The site on this target, an EthD domain-containing protein from Chaetothyriales, posed a mixed chemical problem. A binder had to cover hydrophobic side chains on helices and a strand while accommodating the lysines and polar backbone beside them.

Target sequence: MSYITMVAYPAVADAKFNLQYYTNNHMQLVTKYWTEYGLLHWRVITFDAGPDGSKPYSVASTMTWKSIEGFQKAMASKSAAELVADLENFSDQPPIFLIGHVAASG

Starting nanobody (VHH): QVQLVESGGGLVRTGGSLRLSCAASGSIFGAYIMKWYRQAPGLQREWIATIYSDDEIDYASSVEGRFTGSRENEETVYLYLNNLEPEDTAVYYCEVVVAPILRSYWGQGTQVTVSS

The predicted pose of the binder on its target:
Amino acid sequence: MSYITMVAYPAVADAKFNLQYYTNNHMQLVTKYWTEYGLLHWRVITFDAGPDGSKPYSVASTMTWKSIEGFQKAMASKSAAELVADLENFSDQPPIFLIGHVAASG
Amino acid sequence: QVQLVESGGGLVRTGGSLRLSCAASGSIFGAYIMKWYRQAPGLQREWIATIYSDDEIDYASSVEGRFTGSRENEETVYLYLNNLEPEDTAVYYCEVVVAPILRSYWGQGTQVTVSS
Repeated sequence: MSYITMVAYPAVADAKFNLQYYTNNHMQLVTKYWTEYGLLHWRVITFDAGPDGSKPYSVASTMTWKSIEGFQKAMASKSAAELVADLENFSDQPPIFLIGHVAASG
Repeated sequence: QVQLVESGGGLVRTGGSLRLSCAASGSIFGAYIMKWYRQAPGLQREWIATIYSDDEIDYASSVEGRFTGSRENEETVYLYLNNLEPEDTAVYYCEVVVAPILRSYWGQGTQVTVSS
């Protein structure tokens, strides 16, 4: 039913990430273009170091979708190409993608 | 594995028209971006059109107004070639890009030959 996507950016040495652009520009475009495909919510997370002192990622976004089908259509739309091209405006690192269904909620 | 089959090529006179098709099949999950390219002998492969899942289409300036793309369904796209000229002689290829991993798959091509 609900589908979740996460995009996480590595905290490698000398990585640059423009958080203000990401939240105020990039994620606003995501909302504008992808609400029609069933995007419901997003959050942007800035990470702390974990208990072991490591910090493998610096920033992530999570997105909640009505369905996997909506997400798939969004990713193959013309708007996705624009959003991929926008990456250079806020990150010098490629992200990782995690995608999946909600198995349970509390 | 994704399999792509282009078809519809052939020999046509100057001013003629053809419809090319590109069909994707196999164990694919997700929506596709379909792109058309062509390669004339001795030249580099040239991008000519991109057909998105939302039926938006971008064209190269070299073919805009003469070529028209369309998507029939999730697996098949067409390229209508109108007002063909000898300079359009090439092997036409389709590429499918499978979201979200953006993996590319290519067909073998279909020959278009435009005679004077």

All structures and binding changes were computed, and none was measured. Residues were numbered sequentially along each chain, not by an antibody scheme. Each trial was compared with the parent sequence, the best design up to that point.

Trial 1 made G30R in CDR1 and L102G in CDR3. Gly30 had grazed target Gln72, and Leu102 had no steady partner. According to the structural model, the pair increased binding, and both replacements were kept. Arg30 still only grazed Gln72, but binder Phe29 gained target Phe71 and Gln72, binder Ser53 gained target Lys73, and binder Pro100 left Phe71. The benefit may have been indirect.

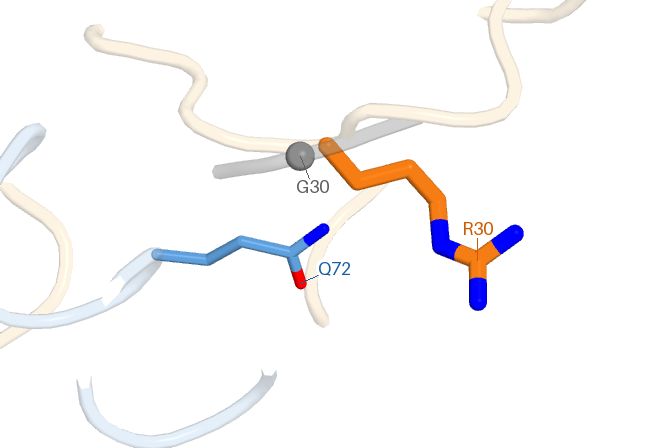
G30R beside target Gln72, with the old residue gray, the new one orange and the target blue. Throughout, dashed lines are the polar contacts of just the one model drawn; the text counts only contacts that most of the models share.

Trial 2 made R30H and Y32V in CDR1, where the old residues brushed target Gln72 and Ala76, respectively. The variant was predicted to bind worse. His30 rested against Gln72 and Val32 stayed marginal, while binder Phe29 lost target Phe71, a possible source of the cost.

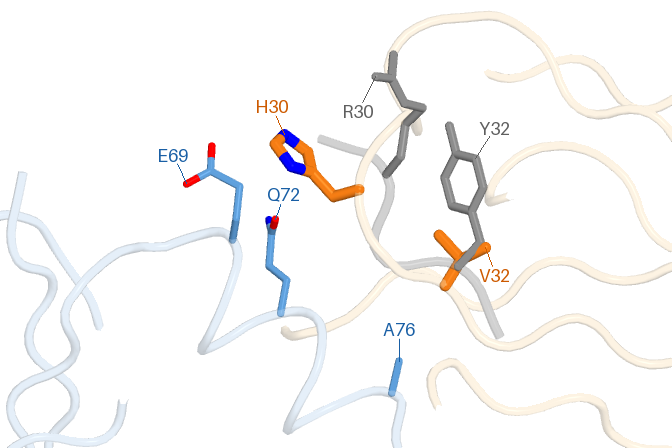
R30H and Y32V near target Glu69, Gln72 and Ala76, with the old binder laid onto the new pose.

Trial 3 combined I33V in CDR1 with S53N and D54S in CDR2. Ile33 had lain against target Ala76 and Asp54 against target Ser77, while Ser53 hydrogen-bonded to the target backbone at Lys73, Ala76 and Ser77. With these replacements, the target was expected to find the binder a far looser partner. No reliable placement emerged. Asparagine may have fitted serine's niche poorly, though its effect was not isolated.

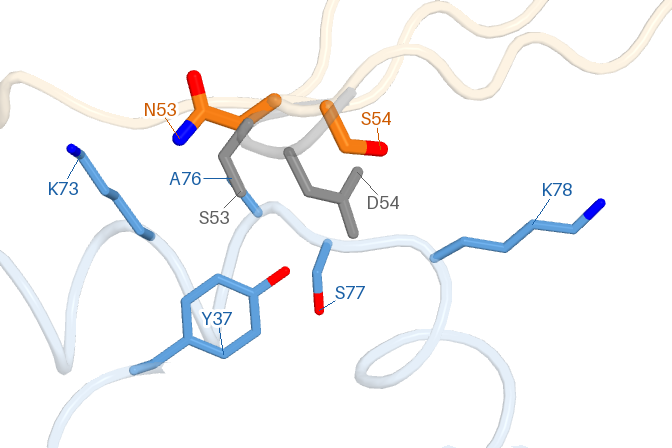
S53N and D54S among target Tyr37, Lys73, Ala76, Ser77 and Lys78.

Trial 4 made A99L in CDR3, where alanine touched target Met75. As a result, predicted affinity fell sharply. Leu99 still met Met75, but neighboring binder Pro100 no longer did, suggesting that this loop could not seat leucine and proline together.

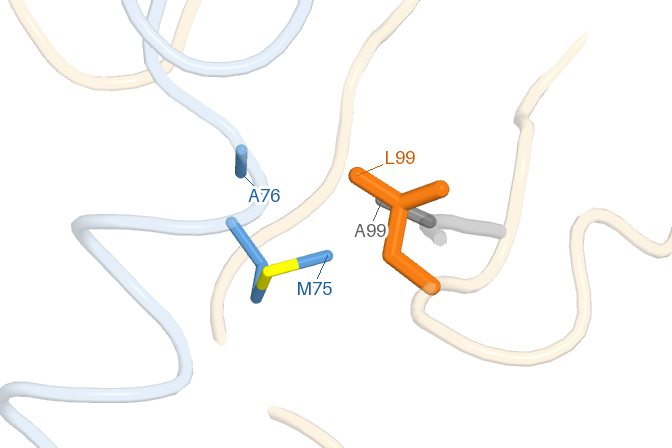
A99L beside target Met75 and Ala76.

Trial 5 made I28S in CDR1, where isoleucine skimmed target Gln72. In the model, the replacement increased binding, and it joined the parent sequence. Ser28 remained peripheral, but binder Arg30 gained a backbone hydrogen bond to Gln72. A small polar neighbor perhaps let the loop settle better.

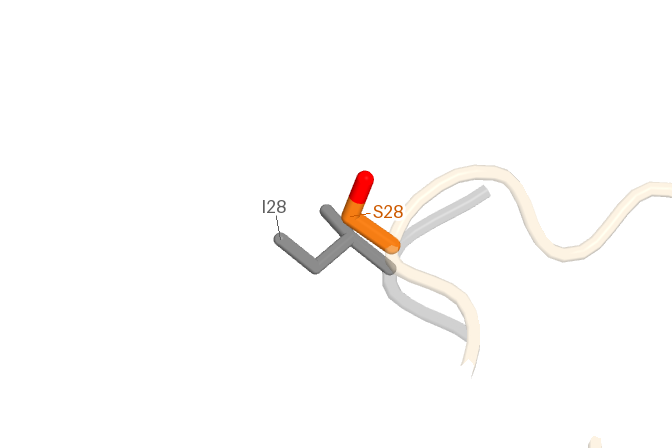
I28S, with no target residue close enough to be drawn.

Trial 6 made F29V and Y52H. Phe29 in CDR1 had contacted target Phe71, Gln72 and Ile99, and Tyr52 in CDR2 had lain along target Ser77 and Lys78. The variant was predicted to bind much worse and could not be placed with confidence. Shrinking either side chain could have removed important packing.

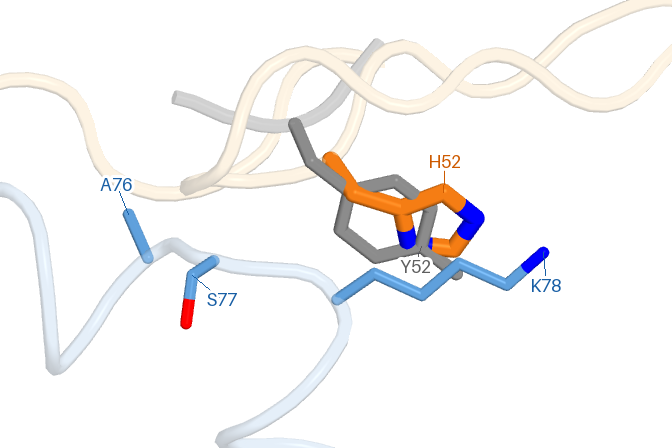
Y52H near target Ala76, Ser77 and Lys78, with the variant laid onto the earlier design's pose.

Trial 7 made P100A in CDR3, where proline by then rested on target Met75 and Phe97. The replacement made the modelled binder a much looser partner. Ala100 met target Phe71 instead, which binder Phe29 lost, and target Lys73 traded its packing with binder Ser53 for Ala31 and a salt bridge to framework Glu74. In this parent sequence, proline's rigid ring may have held the interface in register.

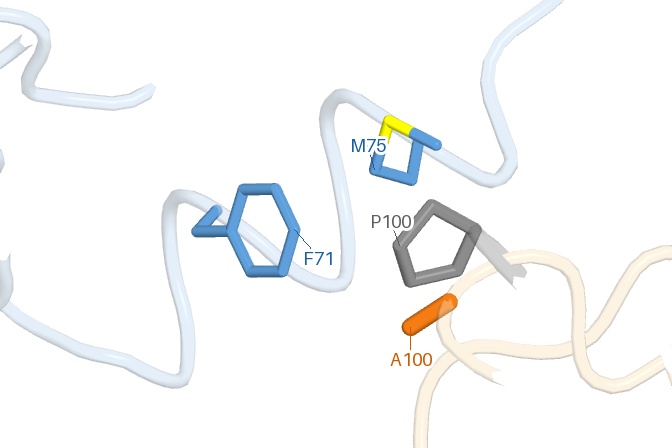
P100A near target Phe71 and Met75, with the old binder laid onto the new pose.

Trial 8 made E56W in CDR2 and A99F in CDR3, whose old residues touched target Lys78 and Met75, respectively. Computed affinity dropped steeply, and no dependable complex emerged. Either bulky ring could have crowded the interface, and an acid beside the lysine was also gone.

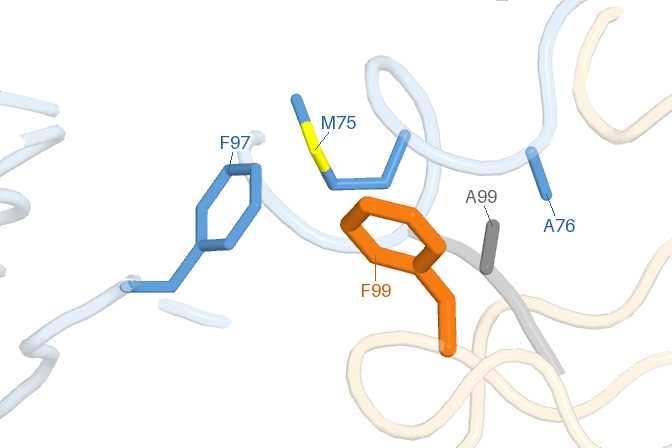
A99F near target Met75, Ala76 and Phe97, with the variant laid onto the earlier design's pose.

Trial 9 combined F29V, S53A and D58Y. Phe29 had covered target Phe71, Gln72 and Ile99, Ser53 had bonded to the target backbone, and Asp58 in CDR2 had formed a salt bridge with target Lys78. According to the model, binding decreased greatly, and the geometry was uncertain. A ring, a hydroxyl and a charge left their sites together, so the cost could not be apportioned.

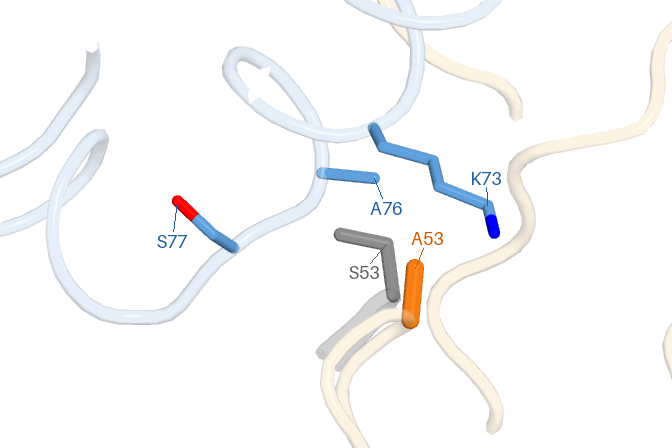
S53A beside target Lys73, Ala76 and Ser77.

Trial 10 combined M34F, A99L and P100A. Met34 in CDR1 had no lasting target contact, Ala99 touched target Met75, and Pro100 touched target Met75 and Phe97. The variant was predicted to bind better and became the parent sequence. Leu99 now reached target Ala80 and Val84, a nonpolar helical surface suited to leucine, while Ala100 made only light contact and Phe34 nothing steady. Binder Ala31 gained Met75 and binder Glu56 formed a salt bridge with target Lys78, although binder Asp54 left target Ser77. A99L and P100A had each been very costly alone, so removing proline may have freed leucine to reach this patch. A contribution from Phe34 could not be excluded.

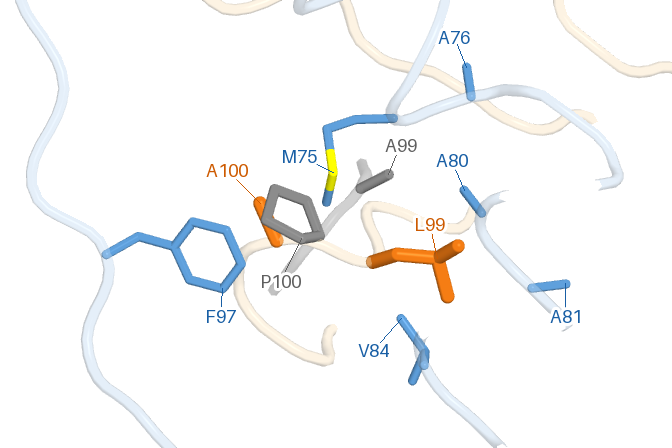
A99L and P100A among target Met75, Ala80, Val84 and Phe97.

Trial 11 made R30Y and Y52F. Arg30 had made a backbone hydrogen bond to target Gln72, and Tyr52 had lain along target Ser77 and Lys78. The target was expected to find this a far looser partner. Phe52 kept tyrosine's contacts, but Tyr30 moved onto target Phe71 and Ile99, binder Phe29 reached target Ile68, and binder Ala31 lost target Gln72 and Met75. A rearranged CDR1 was a plausible cause, though the missing hydroxyl at 52 might also have mattered.

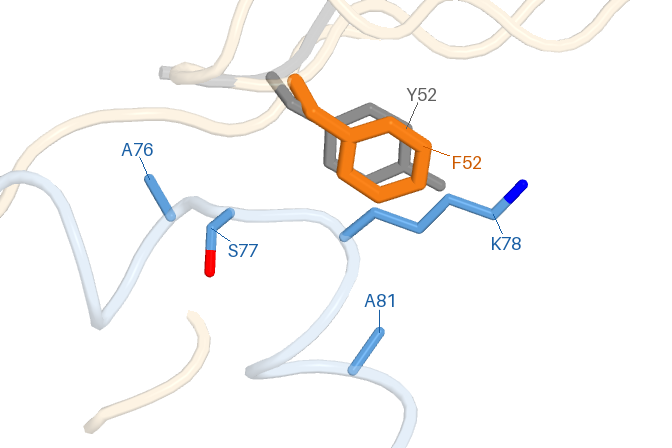
Y52F beside target Ala76, Ser77, Lys78 and Ala81.

Trial 12 combined R30S, A31S and S53D. Arg30 had bonded to target Gln72, Ala31 had sat against target Gln72 and Met75, and Ser53 had bonded to the target backbone. As a result of these replacements, predicted affinity fell heavily, with no trustworthy placement. A carboxylate facing backbone carbonyls cannot donate hydrogen bonds as serine does, which made Asp53 a suspect.

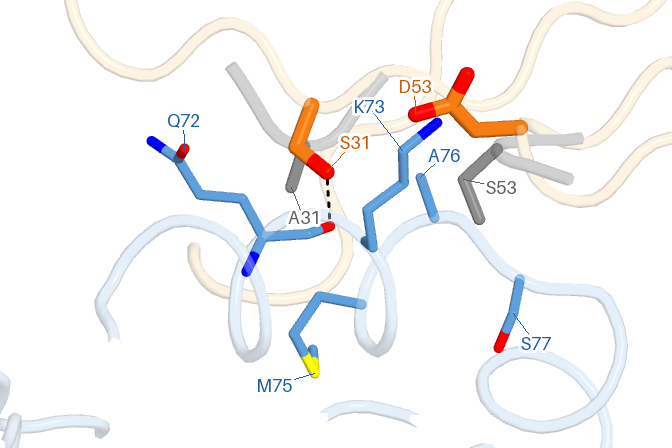
S53D and A31S among target Gln72, Lys73, Met75, Ala76 and Ser77.

Trial 13 made S28K and A31G in CDR1. Ser28 had grazed target Gln72, and Ala31 had contacted target Gln72 and Met75. The model left binding essentially unaffected, and the parent sequence was retained. Both new residues made only glancing contact, suggesting that position 28 had room to spare and that the loss of alanine's methyl was cheap or compensated.

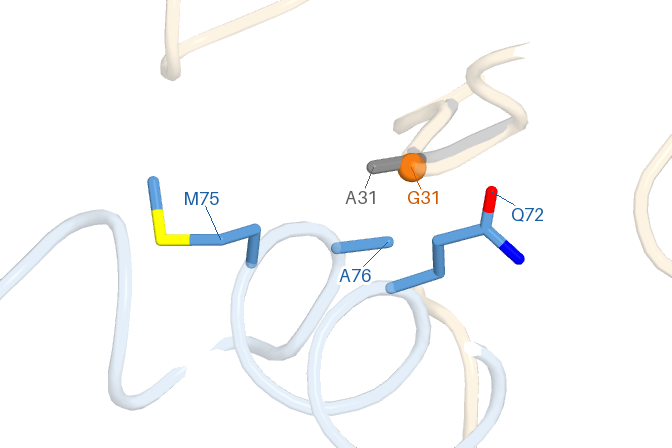
A31G beside target Gln72, Met75 and Ala76.

Trial 14 made Y52K, replacing the ring that lay along target Ser77 and Lys78. The variant was predicted to bind far worse and found no convincing orientation. Lysine probably offered poorer packing while bringing a like charge near Lys78.

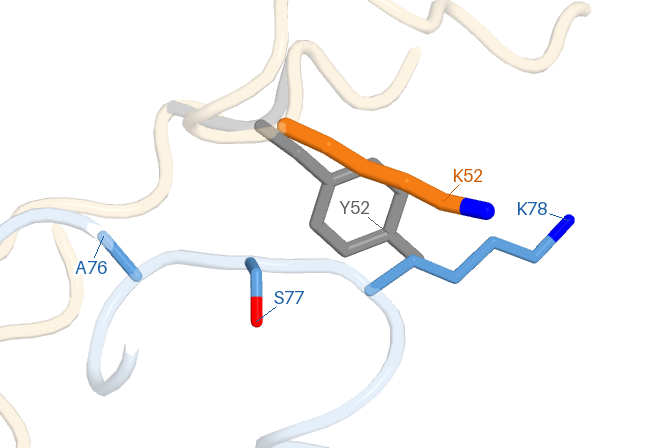
Y52K near target Ala76, Ser77 and Lys78, with the variant laid onto the earlier design's pose.

Trial 15 combined R30N, D54M and A100W. Arg30 had hydrogen-bonded to target Gln72 and Asp54 to target Tyr37, while Ala100 brushed target Met75 and Phe97. The modelled binder became a looser partner. Met54 lay against target Tyr37 and Lys73, and Trp100 covered target Met75, Phe97 and Ile99. However, those hydrogen bonds disappeared, as did the salt bridge from binder Glu56 to target Lys78. The added packing apparently did not repay the polar losses.

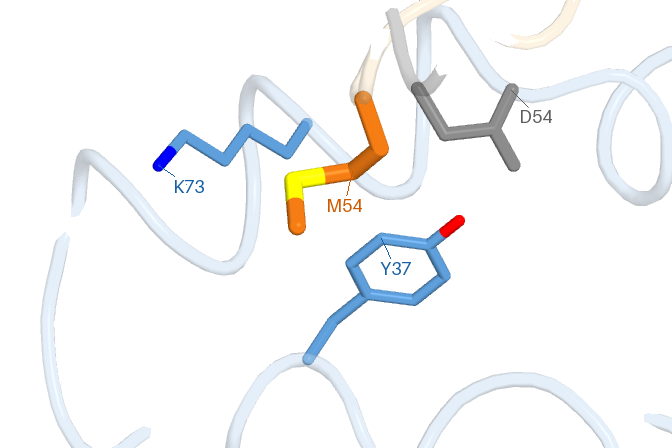
D54M beside target Tyr37 and Lys73.

Trial 16 combined R30N, L99V and A100P. Arg30 had bonded to target Gln72, Leu99 had covered target Ala80 and Val84, and Ala100 had skimmed target Met75 and Phe97. Computed affinity decreased greatly. Asn30 lost the bond, Val99 sat on target Met75 and Ala76, and Pro100 met target Phe71, while binder Phe29 lost target Phe71 and Ile99. The shifted CDR3 seemed both to abandon the helical patch and to displace CDR1.

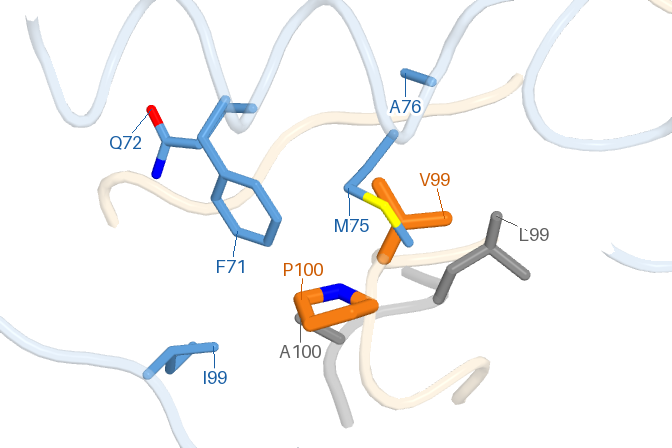
L99V and A100P near target Phe71, Met75, Ala76 and Ile99, with the old binder laid onto the new pose.

Trial 17 made S53W, where serine hydrogen-bonded to the target backbone at Lys73, Ala76 and Ser77. According to the model, binding decreased sharply. Trp53 kept the packing and the main-chain bond to Ala76 but lost the bonds to Lys73 and Ser77, and binder Arg30 lost its bond to target Gln72. Bulk appeared to be no substitute for a small, well-placed hydroxyl.

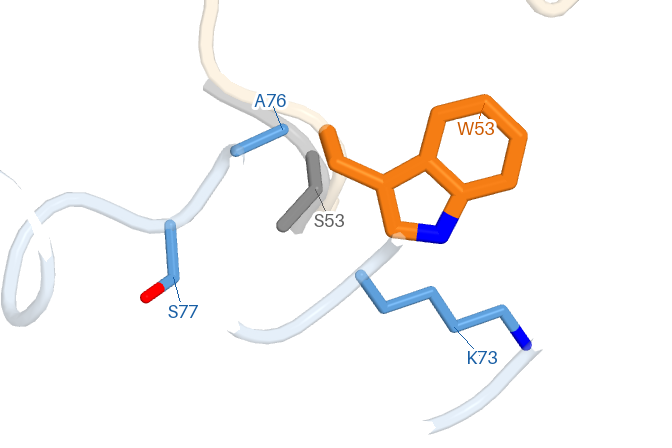
S53W beside target Lys73, Ala76 and Ser77.

Trial 18 made R30G and L99A, restoring the starting residues where Arg30 had bonded to target Gln72 and Leu99 had covered target Ala80 and Val84. The variant was predicted to bind much worse. Gly30 merely brushed Gln72, Ala99 only skimmed target Met75, and binder Ala31 lost Met75. Alanine was presumably too short for the helical patch, and glycine may have loosened CDR1.

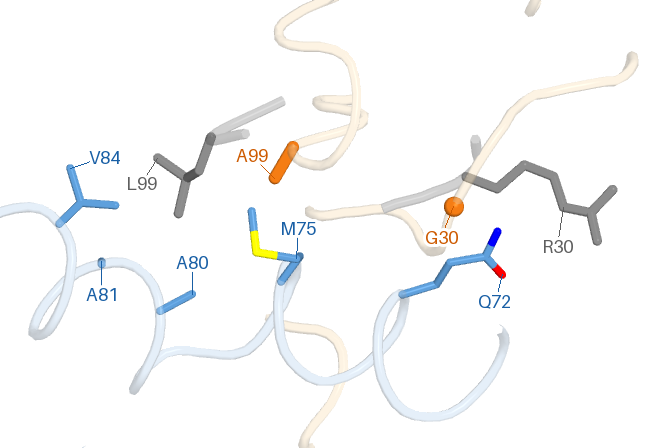
L99A and R30G among target Gln72, Met75, Ala80, Ala81 and Val84.

The best design came from trial 10 and carried I28S, G30R, M34F, A99L, P100A and L102G. It was predicted to bind far better than the start, with a confidently modelled interface.

Final sequence: QVQLVESGGGLVRTGGSLRLSCAASGSSFRAYIFKWYRQAPGLQREWIATIYSDDEIDYASSVEGRFTGSRENEETVYLYLNNLEPEDTAVYYCEVVVLAIGRSYWGQGTQVTVSS

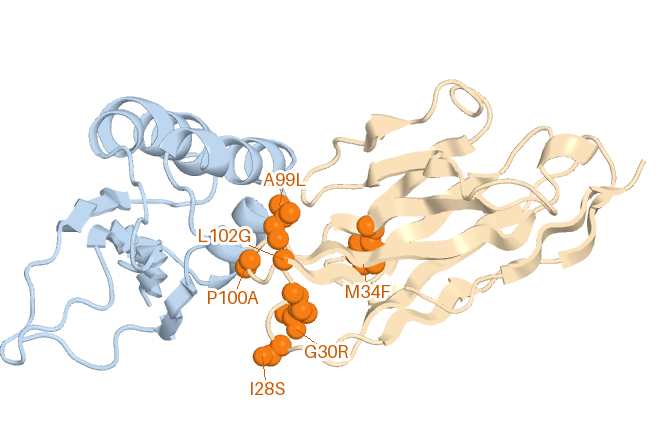
The whole final complex, with the target pale blue, the binder pale orange and side chains that differ from the start as orange spheres.

The predictions favored a binder supported by all three CDRs. In CDR2, they favored a small hydrogen-bonding serine at 53 against the target backbone, tyrosine at 52 along target Ser77 and Lys78, and acids at 54, 56 and 58 facing target Tyr37 and Lys78. In CDR1, they favored phenylalanine at 29 over target Phe71 and Ile99, serine over isoleucine at 28, and arginine at 30, although positions 29 and 30, like the acids, were never changed alone. In CDR3, they favored leucine at 99 reaching target Ala80 and Val84, a benefit seen only alongside binder Ala100 and Phe34. They disfavored bulk at 53, lysine at 52, proline directly after Leu99, and variants that traded polar bonds for more hydrophobic surface.